Researcher: What surface of the target does this binder cover?

Modeller: It covers a patch of helices and neighbouring loops on a bacterial DUF433 domain-containing protein. The binder is an antibody Fv, with the heavy chain mostly over the helices and the light chain mostly over the loops. Every structure and binding outcome here comes from computation, not measurement.

Researcher: The target sequence is MSDQQLLERITVDPKVMAGKPVIRGTRLTVEYILNLLAHGATVEYIIAEYDQLTREDVQACILFGCR

The starting binder is VH: QVQLQESGPGLVQPSQSLSITCTVSGFSLSSYSVHWVRQSPGKGLEWLGVILPIGFPDYNAAFISRLSISKDNSKSQVFFKMNSLQTNDTAIYFCVRALRGTGSFDYWGQGTLVTVSA VL: DVLMTQTPLSLPVSLGDQASISCRSSQTLDYRNGNIYLEWYLQKPGQSPKLLIYKASNRASGVPDRFSGSGSGTDFTLKISRVEAADLGVYYCFQNFDTEPTFGGGTKLEIK

Numbering runs sequentially along each chain, without an antibody scheme, and the reference means the best design so far. Would heavy p.Ile54Val + heavy p.Thr102Ser + light p.Asp98Gln make a stronger or a weaker candidate?

Modeller: Much weaker, the prediction suggests. In the reference, heavy Ile54 in CDR-H2 rests against target Ala41 and Tyr45, heavy Thr102 grazes target Asp51, and light Asp98 lies against target Arg27. The variant has no reliable placement on the target, so its contacts are unknown, and no single change can take the blame.

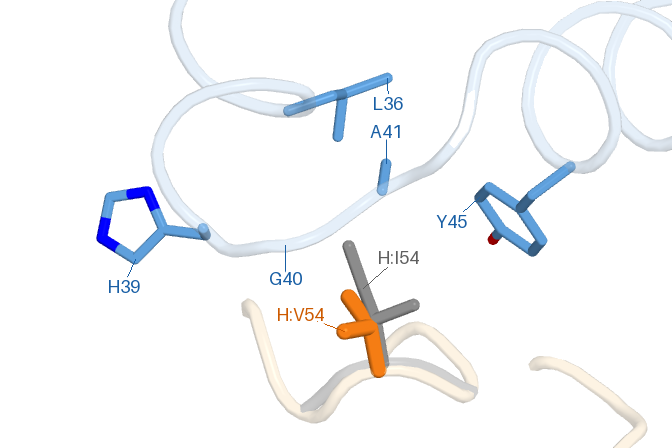
Heavy p.Ile54Val is overlaid on the earlier pose near target Ala41 and Tyr45, with the old side chain gray, the new one orange and target residues blue. Throughout, dashed lines are the polar contacts of just the one model drawn; the description keeps to bonds found in a majority of the models.

Researcher: What would you expect from heavy p.Ile54Ser?

Modeller: Expect much weaker binding, again without a dependable pose. Serine is small and polar, so it probably cannot cover the hydrophobic surface that target Ala41 and Tyr45 offer to isoleucine.

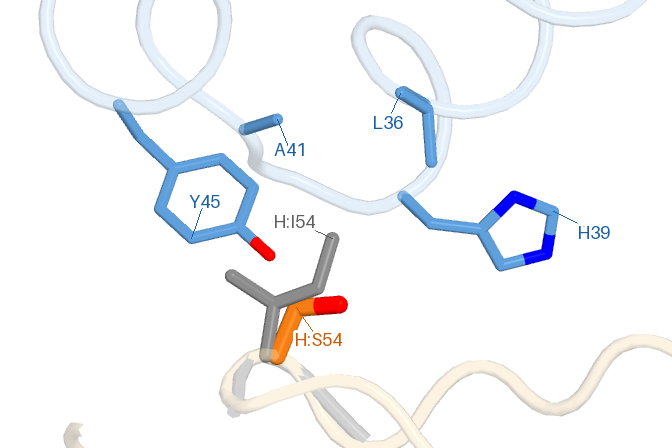
Heavy p.Ile54Ser is overlaid on the earlier pose near target Ala41 and Tyr45.

Researcher: Is heavy p.Leu52Phe an upgrade?

Modeller: No, it is predicted to be a large downgrade. Heavy Leu52 in CDR-H2 lightly touches target Tyr32, Leu36, Tyr45, Glu49 and Tyr50. With phenylalanine, the binder's position becomes uncertain. A rigid ring may fit poorly in a space enclosed by these neighbours.

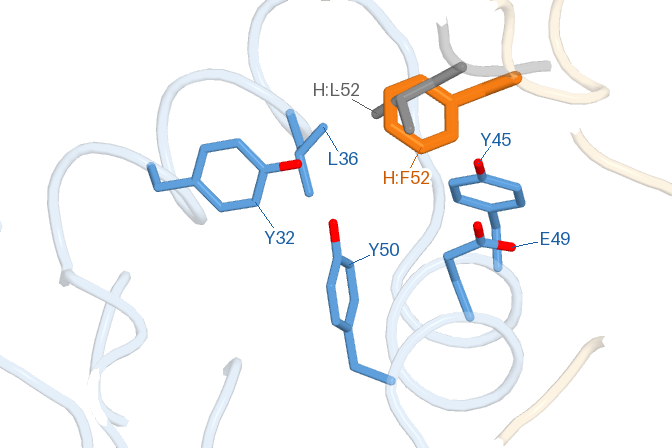
Heavy p.Leu52Phe is shown among target Tyr32, Leu36, Tyr45, Glu49 and Tyr50.

Researcher: Is the binder worse than the reference after heavy p.Arg100Phe + light p.Tyr31Gln + light p.Tyr37Phe?

Modeller: Yes, it is predicted to bind far worse, and no trustworthy pose emerges. Heavy Arg100 loses the charge behind its salt bridge to target Glu49. Light Tyr31 loses the ring covering target Gly25, Thr26 and Gln52, and light Tyr37 loses the hydroxyl that hydrogen-bonds to target Asp51. Any of these could matter.

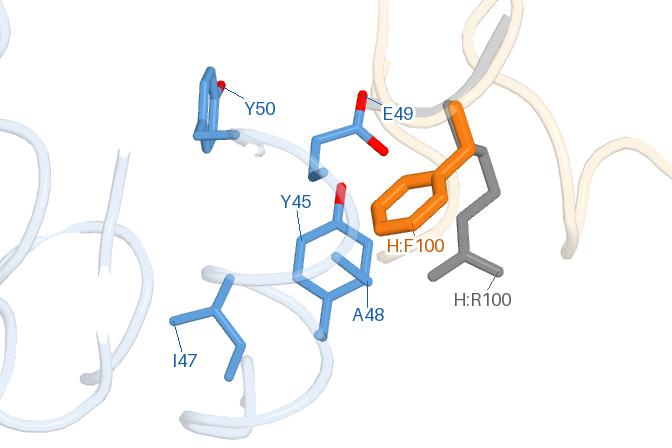
Heavy p.Arg100Phe is overlaid on the earlier pose near target Tyr45, Ala48 and Glu49.

Researcher: Does heavy p.Ile54Val alone strengthen the hold on the target?

Modeller: No, predicted binding gets weaker, though less than when it comes with the heavy 102 and light 98 changes. The pose is again unresolved. Valine is hydrophobic but one carbon shorter, which suggests that reaching both target Ala41 and Tyr45 takes length as well.

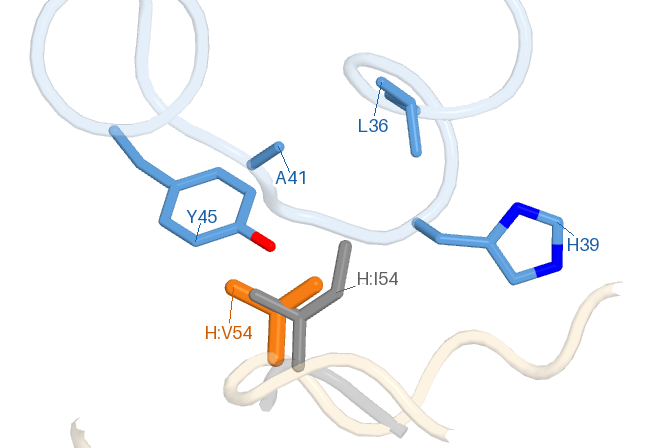
Heavy p.Ile54Val is shown near target Leu36, His39, Ala41 and Tyr45.

Researcher: Would heavy p.Phe56Tyr + heavy p.Thr102Ile be a stronger or a weaker candidate?

Modeller: Much stronger in the prediction, and it becomes the reference. Heavy Tyr56 in CDR-H2 keeps phenylalanine's contacts with target Asn35, Leu36 and His39 and also reaches target Tyr32. Heavy Ile102 in CDR-H3 brushes target Tyr50 instead of Asp51. Elsewhere, light Phe97 gains a backbone hydrogen bond to target Gln52, while heavy Ser33 and light Gln27 lose theirs to target Glu49 and Arg27. Wider coverage of the helix may help, but the two changes share the credit.

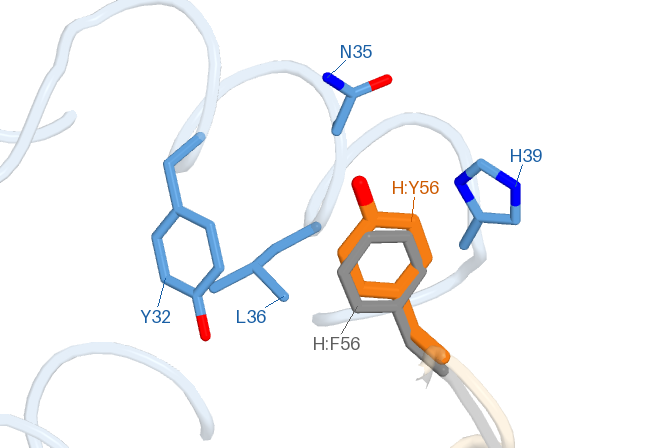
Heavy p.Phe56Tyr is shown against target Tyr32, Asn35, Leu36 and His39.

Researcher: What would you expect if heavy p.Tyr56Trp is then applied?

Modeller: Expect much weaker binding. Tryptophan still meets target Asn35, Leu36 and His39 but loses Tyr32, and light Tyr31 gains a hydrogen bond to the target's Gln52 backbone. Those shifts hardly explain so large a drop. Possibly the double ring sits awkwardly on a helix face that suits a single one.

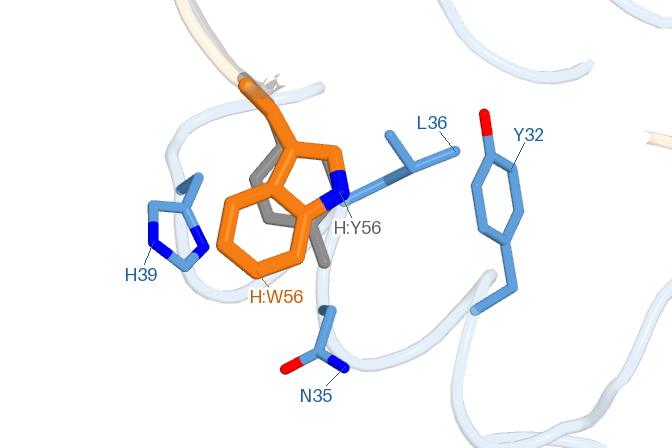
Heavy p.Tyr56Trp is shown beside target Tyr32, Asn35, Leu36 and His39.

Researcher: Is light p.Asn35Tyr + light p.Phe97Met + light p.Asp98Gln an upgrade?

Modeller: No, a predicted downgrade. In CDR-L1, light Tyr35 replaces a hydrogen bond to target Asp51 with side-chain packing. In CDR-L3, light Met97 touches target Arg27 but gives up phenylalanine's contact with Thr26 and backbone bond to Gln52. Light Gln98 moves to target Leu28, losing aspartate's salt bridge to Arg27. The missing ring and charge are plausible causes.

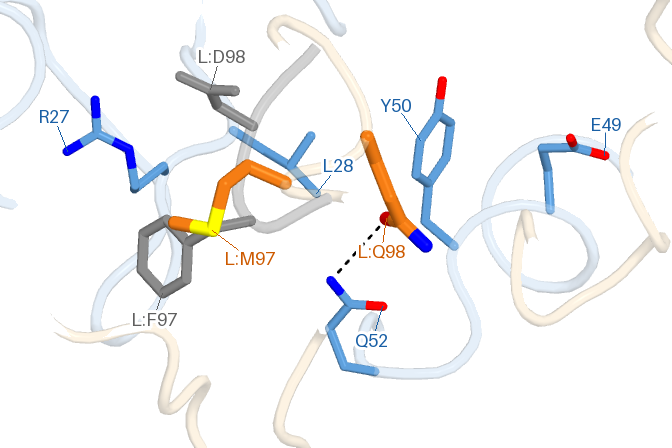
Light p.Asp98Gln + light p.Phe97Met is shown near target Arg27, Leu28 and Gln52, with the old binder overlaid on the new pose.

Researcher: Is the binder worse after heavy p.Asp58His + heavy p.Gly103Arg + light p.Asn35Tyr?

Modeller: No, it is predicted to bind better, and this is the new reference. Heavy Gly103 has no stable contact, whereas arginine lies against target Tyr50 and hydrogen-bonds to Gln52 and the Glu49 backbone. Heavy His58 meets target Tyr32 as aspartate does, and light Tyr35 again leans on target Asp51. Heavy Arg100 gains a salt bridge to target Glu49 and contact with Tyr45, while light Lys55 loses its bridge to target Asp51. Added reach and positive charge may suit this acidic stretch, though no change is isolated.

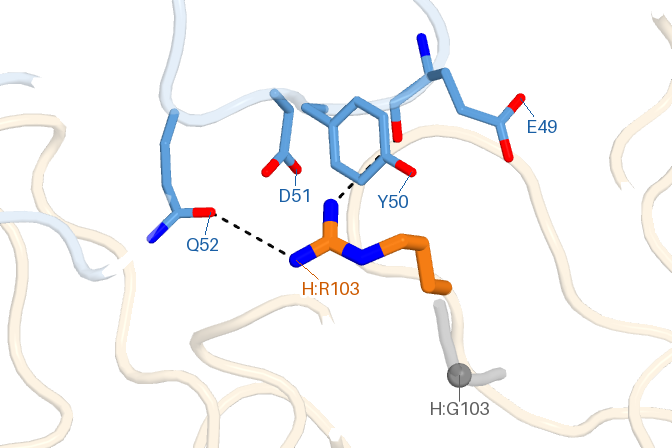
Heavy p.Gly103Arg is shown beside target Glu49, Tyr50, Asp51 and Gln52.

Researcher: Does light p.Asn33Tyr strengthen the hold?

Modeller: No, modelled binding gets weaker. Light Asn33 in CDR-L1 hydrogen-bonds to the target's Asp51 backbone, while tyrosine only skims target Gln52 and Thr54. Salt bridges from light Arg32 to target Asp57 and light Lys55 to target Asp51 apparently do not compensate. A compact polar group seems to fit here better than a ring.

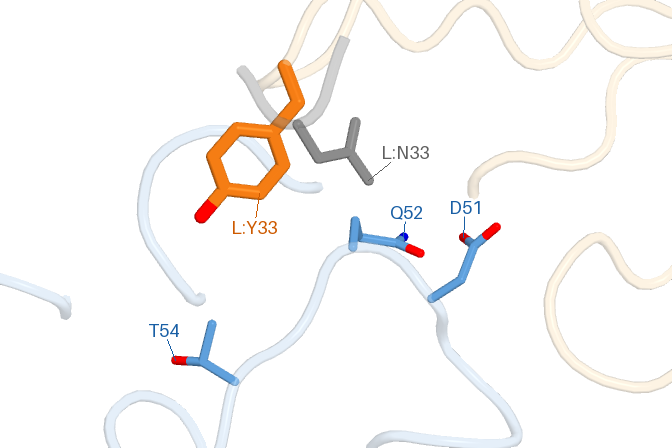
Light p.Asn33Tyr is shown near target Asp51, Gln52 and Thr54.

Researcher: Would light p.Pro101Val be a stronger or a weaker candidate?

Modeller: Stronger, the model suggests, so it is carried forward. Neither residue at this CDR-L3 position keeps contact with the target, and heavy Arg103 even loses its bond to the target's Glu49 backbone. The contacts do not explain the gain. Removing proline's constraint might let the loop settle differently.

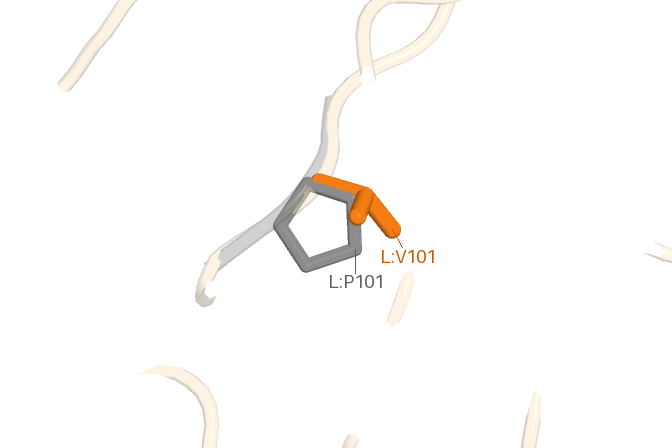
Light p.Pro101Val is shown with no target residue close enough to draw.

Researcher: What would you expect from light p.Phe97Met + light p.Asp98Gln + light p.Thr99Met?

Modeller: Expect much weaker binding. Light Met97 keeps the backbone bond to target Gln52 but loses the ring's contacts with Thr26 and Arg27. Light Gln98 touches target Arg27 without the salt bridge, and light Met99 meets target Leu28 and Tyr32 as threonine does. Light Val2 and Gln27 also lose contacts with target Arg27, so a looser grip around that arginine is a likely cause.

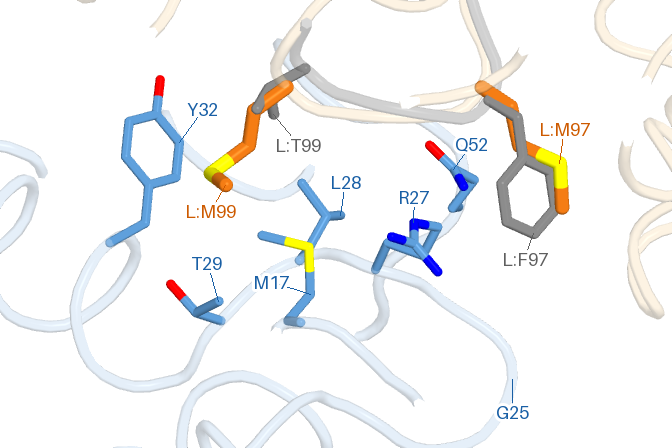
Light p.Thr99Met + light p.Phe97Met is shown near target Arg27, Leu28, Tyr32 and Gln52.

Researcher: Is heavy p.Ile54Val + heavy p.Arg103His + light p.Tyr37Thr an upgrade?

Modeller: No, it is computed to be a downgrade. Heavy Val54 keeps target Tyr45 but misses Ala41, consistent with its shorter reach. Light Thr37 loses tyrosine's hydrogen bond to target Asp51 and its packing against Asp51 and Gln52. Heavy His103 retains target Tyr50 and adds hydrogen bonds to Glu49, so it may not be at fault.

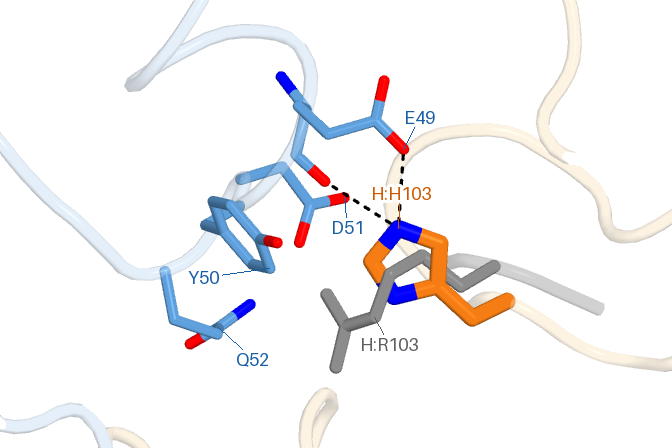
Heavy p.Arg103His is shown beside target Glu49, Tyr50, Asp51 and Gln52.

Researcher: Is the binder worse after heavy p.Leu52Asp + light p.Phe97Tyr + light p.Asp98Tyr?

Modeller: Yes, far worse in predicted binding. Heavy Asp52 grazes only target Leu36 and Tyr45, putting a charge among leucine's largely hydrophobic neighbours. Light Tyr97 stays against target Thr26 and Arg27 and hydrogen-bonds to Gln52 and the Arg27 backbone. Light Tyr98 abandons the Arg27 salt bridge for target Leu28, Tyr50, Asp51 and Gln52. The new contacts may not repay the misplaced charge and lost bridge.

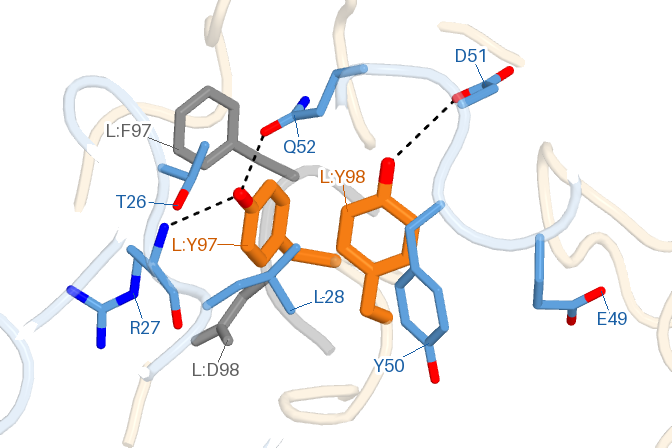
Light p.Phe97Tyr + light p.Asp98Tyr is shown near target Thr26, Arg27, Asp51 and Gln52.

Researcher: Does heavy p.Leu52Tyr + light p.Tyr31Arg + light p.Phe97Tyr strengthen the hold?

Modeller: No, predicted binding gets much weaker. Heavy Tyr52 turns leucine's light touches into hydrogen bonds with target Tyr32 and Tyr50 and packing against Glu49. However, light Arg31 keeps target Gln52 while losing Gly25 and Thr26, and light Tyr97 only brushes target Thr26, Arg27 and Gln52. A ring at heavy 52 may disturb the fit, as may the thinner coverage of the target loop.

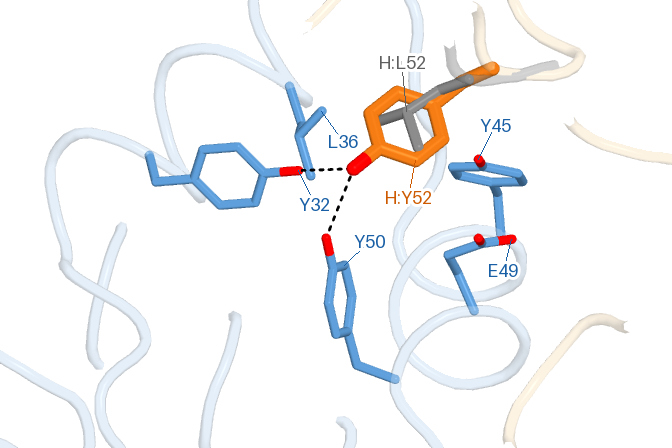
Heavy p.Leu52Tyr is shown among target Tyr32, Leu36, Tyr45, Glu49 and Tyr50.

Researcher: Would light p.Phe97His be a stronger or a weaker candidate?

Modeller: Much weaker, by prediction. Histidine still meets target Thr26 and Arg27, but hydrogen-bonds to the Arg27 backbone in place of the bond to Gln52. Light Tyr31 loses target Gly25 and Gln52, and light Asn33 loses the target's Asp51 backbone. Phenylalanine's nonpolar ring may help seat the neighbouring CDR-L1 too.

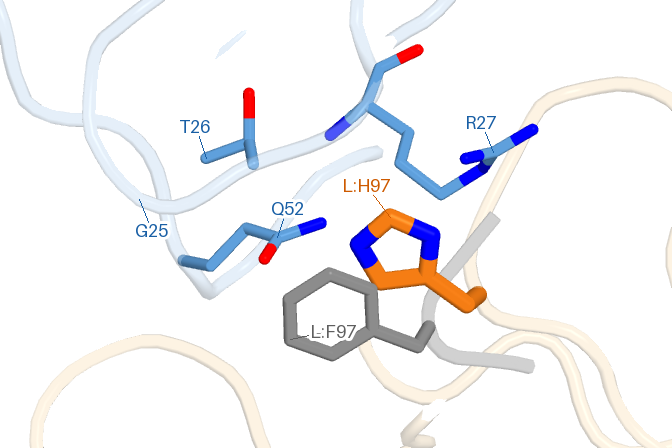
Light p.Phe97His is shown near target Gly25, Thr26, Arg27 and Gln52.

Researcher: Which design is best overall?

Modeller: The one carrying heavy p.Phe56Tyr + heavy p.Asp58His + heavy p.Thr102Ile + heavy p.Gly103Arg + light p.Asn35Tyr + light p.Pro101Val. It is predicted to bind far better than the start, with a confidently modelled interface.

Its sequence is VH: QVQLQESGPGLVQPSQSLSITCTVSGFSLSSYSVHWVRQSPGKGLEWLGVILPIGYPHYNAAFISRLSISKDNSKSQVFFKMNSLQTNDTAIYFCVRALRGIRSFDYWGQGTLVTVSA VL: DVLMTQTPLSLPVSLGDQASISCRSSQTLDYRNGYIYLEWYLQKPGQSPKLLIYKASNRASGVPDRFSGSGSGTDFTLKISRVEAADLGVYYCFQNFDTEVTFGGGTKLEIK

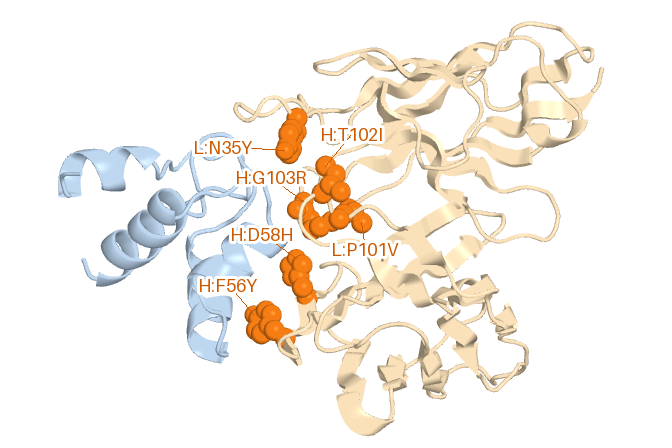
The whole final complex is shown with the target pale blue, the binder pale orange and side chains that differ from the start as orange spheres.

Researcher: What does this target want from a binder?

Modeller: On the helices, the predictions favor leucine at heavy 52, isoleucine at heavy 54 to span target Ala41 and Tyr45, and tyrosine at heavy 56 against target Asn35, Leu36 and His39. Along target Glu49 to Gln52, they favor heavy Arg100's positive charge and hydrogen bonds from light Asn33 and Tyr37. Around target Gly25 to Arg27, they favor the rings of light Tyr31 and Phe97 and the negative charge of light Asp98. Light Val101 helps for unclear reasons. Heavy Tyr56, His58, Ile102 and Arg103 and light Tyr35 arrive in favorable combinations, while the support for heavy Arg100 and light Tyr31, Tyr37 and Asp98 also rests on grouped changes.

The predictions argue against shortening heavy 54, putting a ring or a charge at heavy 52, enlarging heavy 56 to tryptophan, placing tyrosine at light 33, or replacing light Phe97. Extra hydrogen bonds seem a poor trade when they disturb the existing fit.